# Mutating a helical minibinder against Dbj|BAA96220.1

The binder covered a largely helical surface of Dbj|BAA96220.1, a flowering-plant protein, where leucines, a methionine and a tryptophan lay among polar and charged side chains. The binder itself was a 63-residue minibinder with two helices joined by a loop.

Target sequence: MEEQFGGSDERWKGSLENITEMASNLDSLQKLLLKKAVFVEEDTFSRASLVSEQARTIKVLEQRVQTLERELDAAITAAAHARSEKRQAESSQKAAESRAQDVTKELENTTKVFKLHMEELRGMQEQISKRDNEIKLLEAIIQTLGGKERLGKSDVNG

Starting binder: GEEEIAKSLLEGIDNASALLIAIKETVNDKEIIKLIEKILSQAEMAHDGLSIIYAELEKEKNS

Structures and outcomes alike came from a prediction model's assessment of the interface, with nothing measured in the lab. Each variant was made from the working design, the best so far, and compared with it. All mutations were in the binder.

## The start of helix 2 and its partners

Ile32Glu/Leu57Phe ranked worse than the starting design. Binder Ile32 had packed against target Leu32, Leu33, Lys36 and Val38, while Leu57 only grazed target Arg11 and Trp12. The variant could not be placed reliably. A charge in that greasy patch was a plausible cause, though neither mutation was isolated.

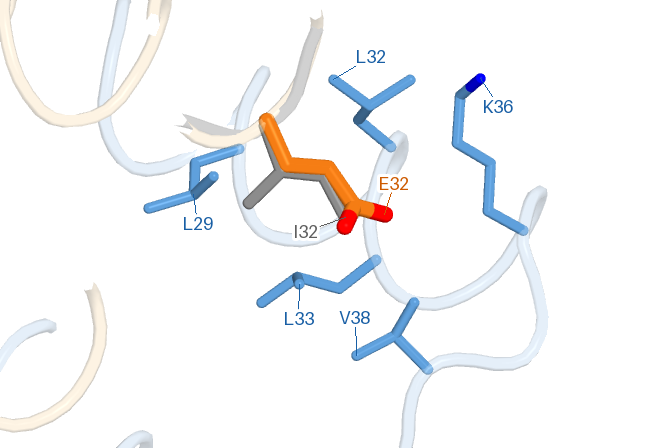
Ile32Glu laid onto the earlier pose, with the old side chain gray, the new one orange, and target residues including Leu32, Leu33 and Val38 blue. These views use one predicted model apiece and draw its polar contacts as dashes; a bond that most other predictions lack is treated as absent in the text.

Glu31Trp/Leu50Ser reduced predicted binding and left the pose uncertain. Binder Glu31 had touched target Leu32 and formed a salt bridge with target Lys36, and Leu50 had rested on target Trp12 and Ser15. Losing either the charge or the hydrophobic bulk could have mattered.

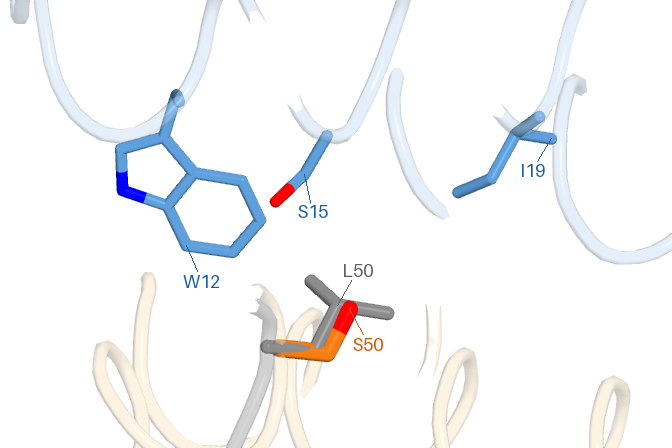
Leu50Ser laid onto the earlier pose, beside target Trp12, Ser15 and Ile19.

Ala16Trp/Ile32Glu also ranked worse, with no dependable pose. Binder Ala16, in helix 1, had made no consistent target contact. Tryptophan may have crowded that site, but the glutamate at binder position 32 was an equally plausible cause.

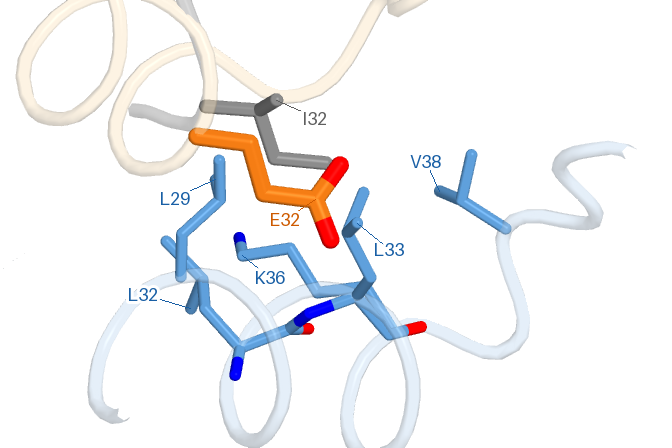
Ile32Glu laid onto the earlier pose, among target Leu32, Leu33, Lys36 and Val38.

With Glu31Ile/Lys38Arg, predicted binding fell. Isoleucine could not keep the salt bridge to target Lys36, whereas arginine preserved the charge of binder Lys38, which had only brushed target Asn25. The new contacts could not be resolved.

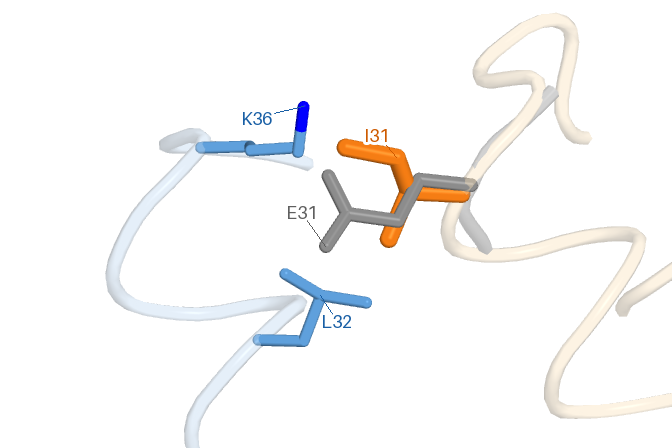
Glu31Ile laid onto the earlier pose, near target Leu32 and Lys36.

Ile5Met/Ile32Glu ranked lower too, without a settled pose. Binder Ile5 had packed on target Trp12, Lys59 and Glu62, and methionine kept it hydrophobic. Ile32Glu had now accompanied a decline with three different partners, suggesting that the patch around target Leu33 disfavored a charge.

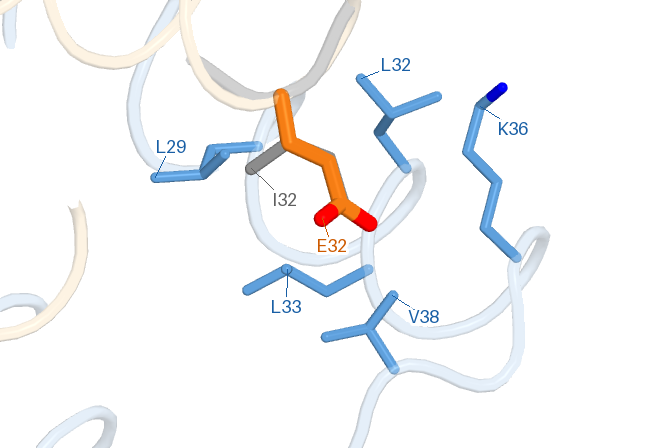
Ile32Glu laid onto the earlier pose, facing target Leu29, Leu32, Leu33 and Val38.

Glu31Tyr/Lys38Gln reduced predicted binding. It removed both the acid paired with target Lys36 and the positive charge near target Asn25. With no trustworthy pose, their effects could not be separated.

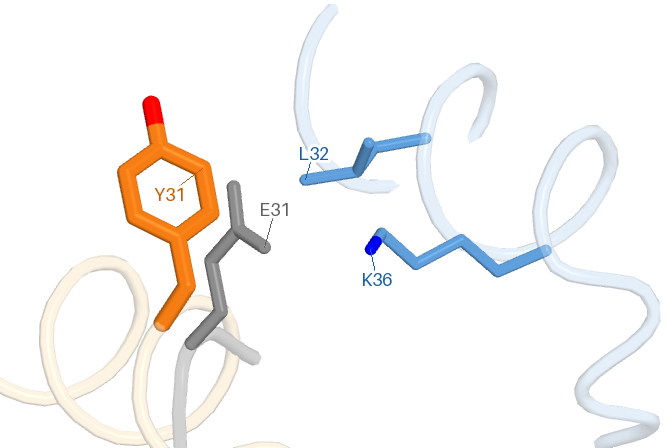
Glu31Tyr with target Leu32 and Lys36.

Glu31Asp/Ile32Arg ranked far worse and could not be positioned with confidence. Aspartate kept the negative charge but shortened its reach toward target Lys36. Arginine put a positive charge beside that lysine and the target's leucines, probably a poor match for both.

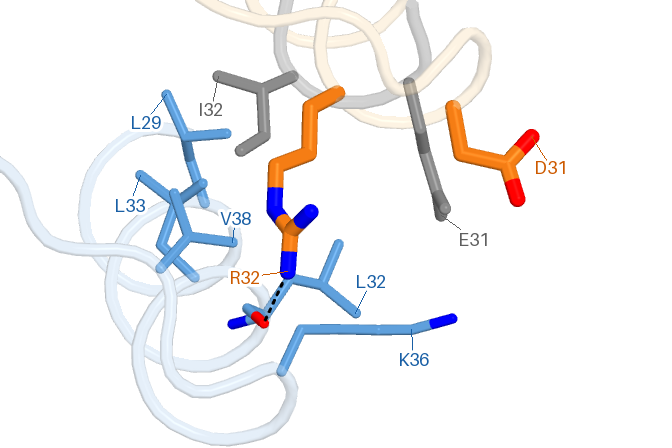
Ile32Arg and Glu31Asp beside target Leu32, Leu33, Lys36 and Val38.

Predicted binding dropped with Leu19Val/Glu31Arg, and the pose was again uncertain. Binder Leu19, in helix 1, had packed on target Thr44 and Ala48, which the shorter valine might not have reached. Arginine at binder position 31 may also have repelled target Lys36.

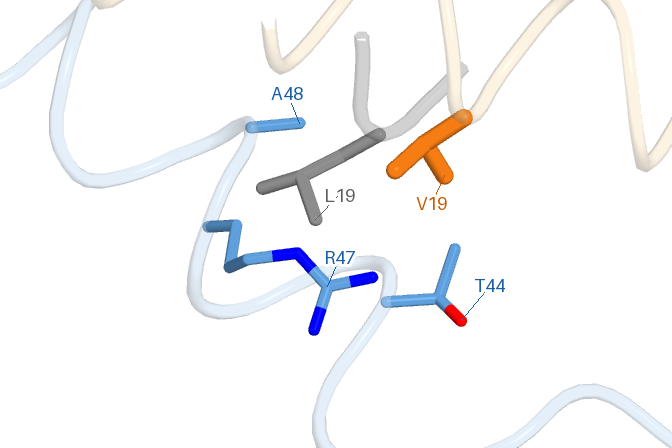
Leu19Val near target Thr44, Arg47 and Ala48.

## Around the target's two arginines

Lys38Ala/Glu56Asn left predicted binding essentially unchanged and was not kept. Binder position 38 lost its faint touch on target Asn25, and position 56 lost its salt bridge to target Arg11. Neither seemed essential, perhaps because binder Glu60 also paired with that arginine.

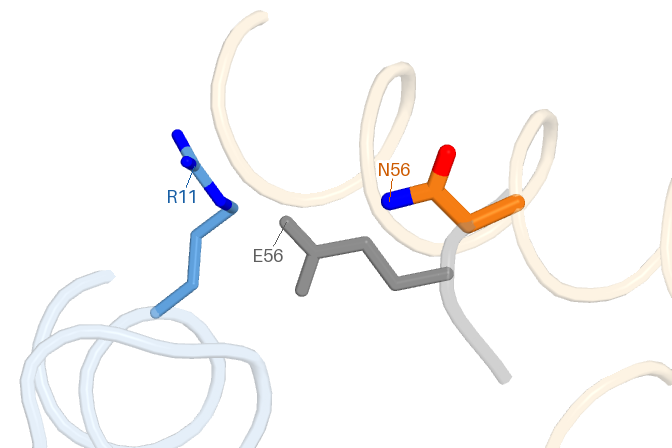
Glu56Asn with target Arg11.

Asn15Asp/Ala16Thr improved predicted binding and became the working design. Neither helix 1 position had held a consistent contact before. Now Thr16 packed against target Met22, Leu26 and Ala48, and Asp15 lightly touched target Arg47, although binder Glu2 lost its contacts with target Trp12. Modest extra bulk and a complementary charge could each have helped.

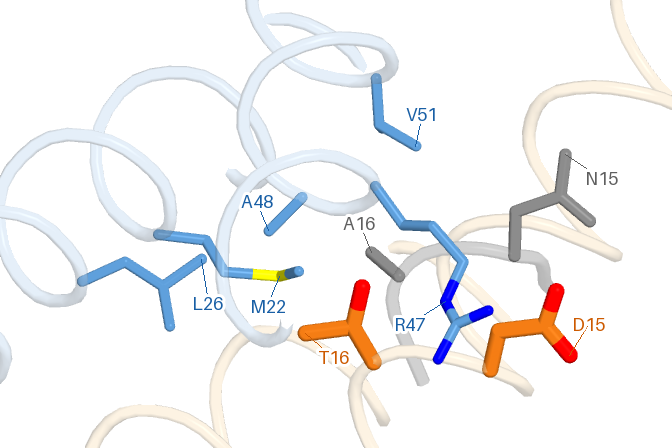
Ala16Thr and Asn15Asp among target Met22, Leu26, Arg47, Ala48 and Val51.

## Along the face of helix 2

Glu31Ile on its own ranked worse than the new working design. The salt bridge to target Lys36 disappeared, and packing on target Leu32 dwindled to a graze, although binder Asp15 gained a bridge to target Arg47. This supported a real role for the glutamate, consistent with the earlier paired mutations.

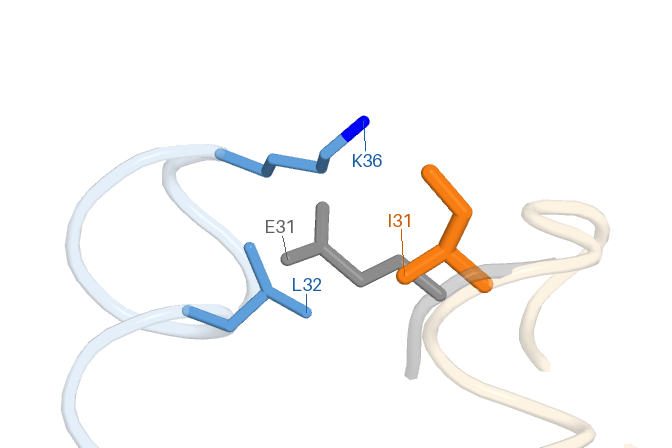
Glu31Ile beside target Leu32 and Lys36.

Ser8Asn/Leu50Ile made no clear difference to the ranking and was set aside. Binder position 8 still only skimmed target Gln54. Ile50 traded the leucine's contacts with target Trp12 and Ser15 for target Ile19, while binder Leu9 picked up target Trp12. One hydrophobic arrangement apparently substituted for another.

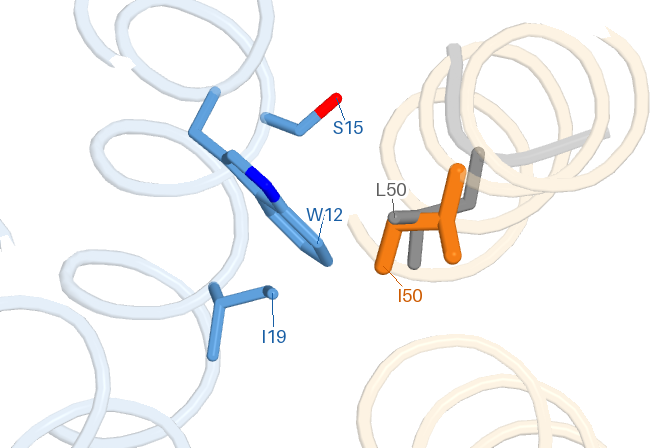
Leu50Ile with target Trp12, Ser15 and Ile19.

Leu35Ile reduced predicted binding. The binder's leucine had spanned target Asn25, Ser28 and Leu29, but isoleucine retained only Leu29. Branching closer to the backbone probably cost it reach, so shape seemed to matter as well as hydrophobicity.

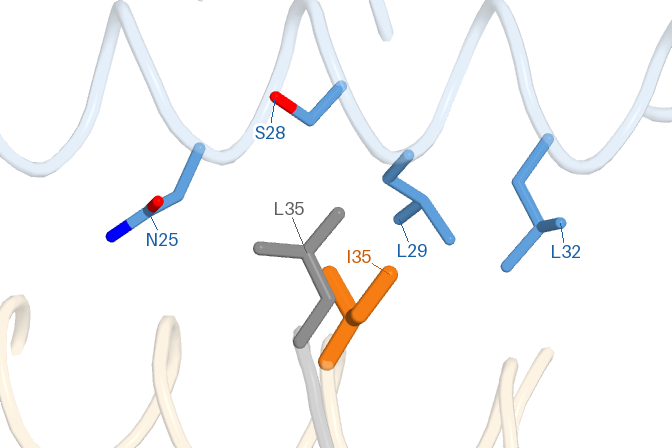
Leu35Ile against target Asn25, Ser28, Leu29 and Leu32.

Ala43Val ranked about level and was not adopted. Valine packed on target Met22, as alanine had, while binder Thr16 lost its contact with that methionine. The extra bulk appeared to redistribute packing without a net gain.

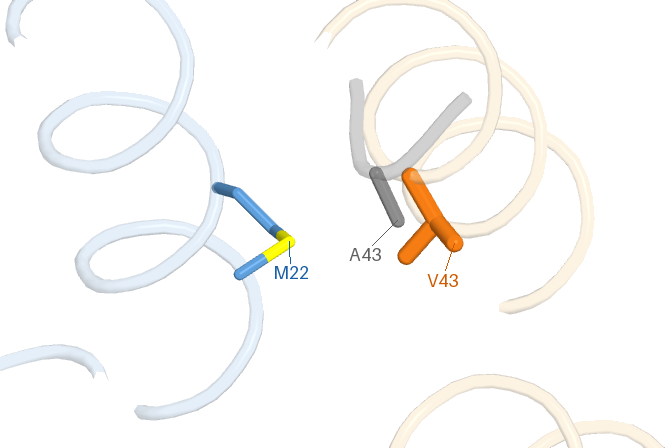
Ala43Val next to target Met22.

Asp29Tyr/Ala46Trp sharply reduced predicted binding and gave no reliable pose. Asp29, in the binder's loop, had formed a salt bridge with target Lys36, and Ala46 had lain lightly against target Ser15, Asn18 and Ile19. The lost charge, crowding by tryptophan, or both could have been responsible.

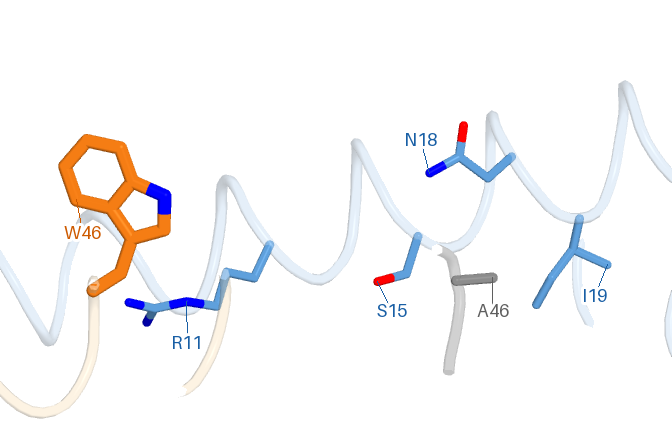
Ala46Trp laid onto the earlier pose, near target Arg11, Ser15, Asn18 and Ile19.

Leu50His ranked worse. Histidine hydrogen-bonded to target Ser15 and packed on Ser15 and Ile19, but left target Trp12. The tolerated isoleucine had left Trp12 too, so the polarity or shape of the ring was the likelier problem.

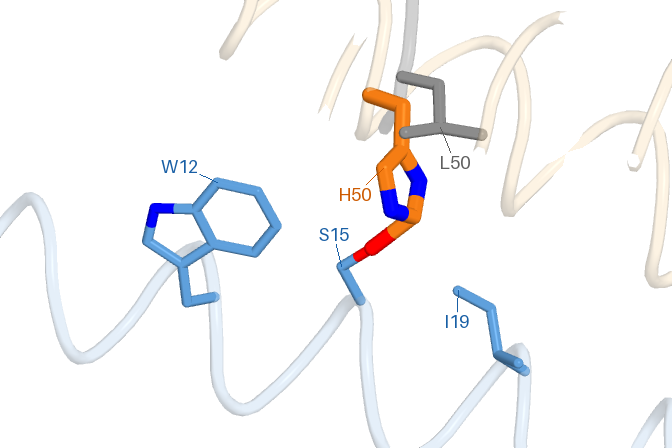
Leu50His among target Trp12, Ser15 and Ile19.

## Around target Thr44 and Met22

With Leu19Lys, predicted binding improved, and the mutation joined the working design. The binder's leucine had packed on target Thr44 and Arg47. Lysine kept the Thr44 packing and added a hydrogen bond to its backbone, while binder Leu20 gained target Phe45. A long carbon chain ending in a hydrogen-bond donor seemed to suit this site, even though binder Thr16 and Ala43 lost packing on target Met22.

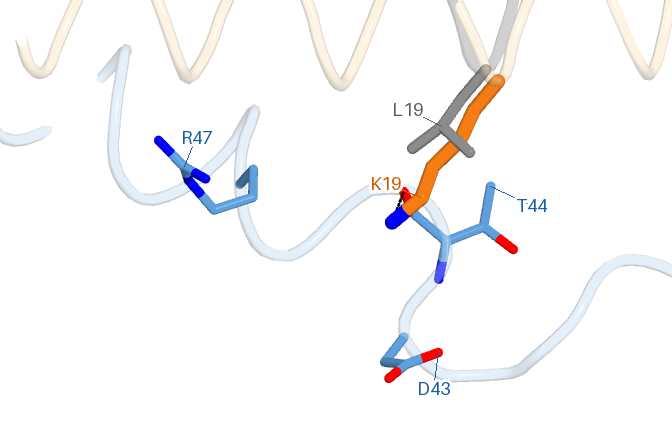
Leu19Lys beside target Asp43, Thr44 and Arg47.

Ala43Pro ranked far worse. Proline packed on target Met22, which alanine now only grazed, so the local contact did not explain the result. Proline lacks the backbone hydrogen a helix needs and may have distorted helix 2. Elsewhere, binder Leu35 lost target Asn25 and binder Leu20 lost target Phe45.

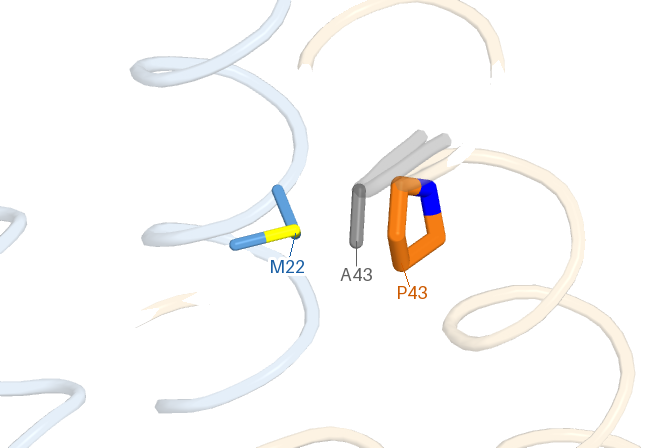
Ala43Pro with target Met22.

Gln42Tyr/Ala43Val ranked better and was carried forward. Tyr42 kept the glutamine's packing on target Glu21 and Met22 but gave up its hydrogen bond to target Asn25, and Val43 turned a light touch on Met22 into packing. Binder Ile13 also gained target Met22, and binder Ile23 gained target Leu33 and Phe45. Fuller burial of the methionine was a plausible explanation. Valine alone had been neutral, but in an earlier design, so the credit could not be divided.

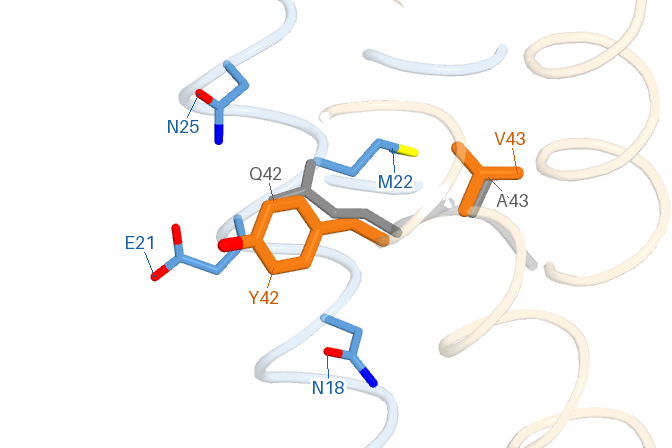
Gln42Tyr and Ala43Val against target Asn18, Glu21, Met22 and Asn25.

## The interface as a whole

The best design carried Asn15Asp/Ala16Thr/Leu19Lys/Gln42Tyr/Ala43Val. It ranked far better than the start, and its interface was predicted with confidence.

Final binder: GEEEIAKSLLEGIDDTSAKLIAIKETVNDKEIIKLIEKILSYVEMAHDGLSIIYAELEKEKNS

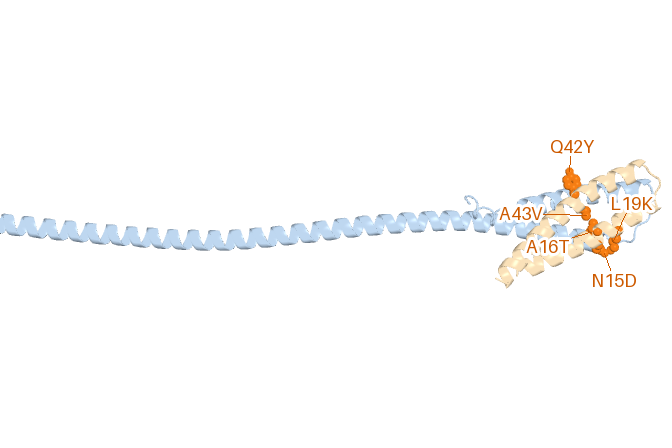
The final complex, with the target pale blue, the binder pale orange and the side chains that differ from the start as orange spheres.

The predictions favored a hydrophobic strip along helix 2, with binder Ile32 against target Leu32 and Leu33, and leucine rather than isoleucine at binder position 35. Binder Ile36 and Ile39, never mutated, continued that strip over target Leu29. Target Met22 was best covered by binder Tyr42 and Val43 together with Ile13, and binder position 50 suited an aliphatic side chain near target Trp12 or Ile19.

Among polar contacts, the predictions favored Glu31 facing target Lys36, with binder Asp29 sharing that lysine, whereas the bridge from binder Glu56 to target Arg11 appeared dispensable. On helix 1, they favored Asp15 and Thr16 as a pair near target Arg47 and Ala48, and Lys19 reaching the backbone of target Thr44.

They argued against removing the acid at binder position 31, histidine at 50 and proline at 43. Charges at binder position 32 and tryptophan at 16 or 46 also looked best avoided, though these were tried only alongside other mutations.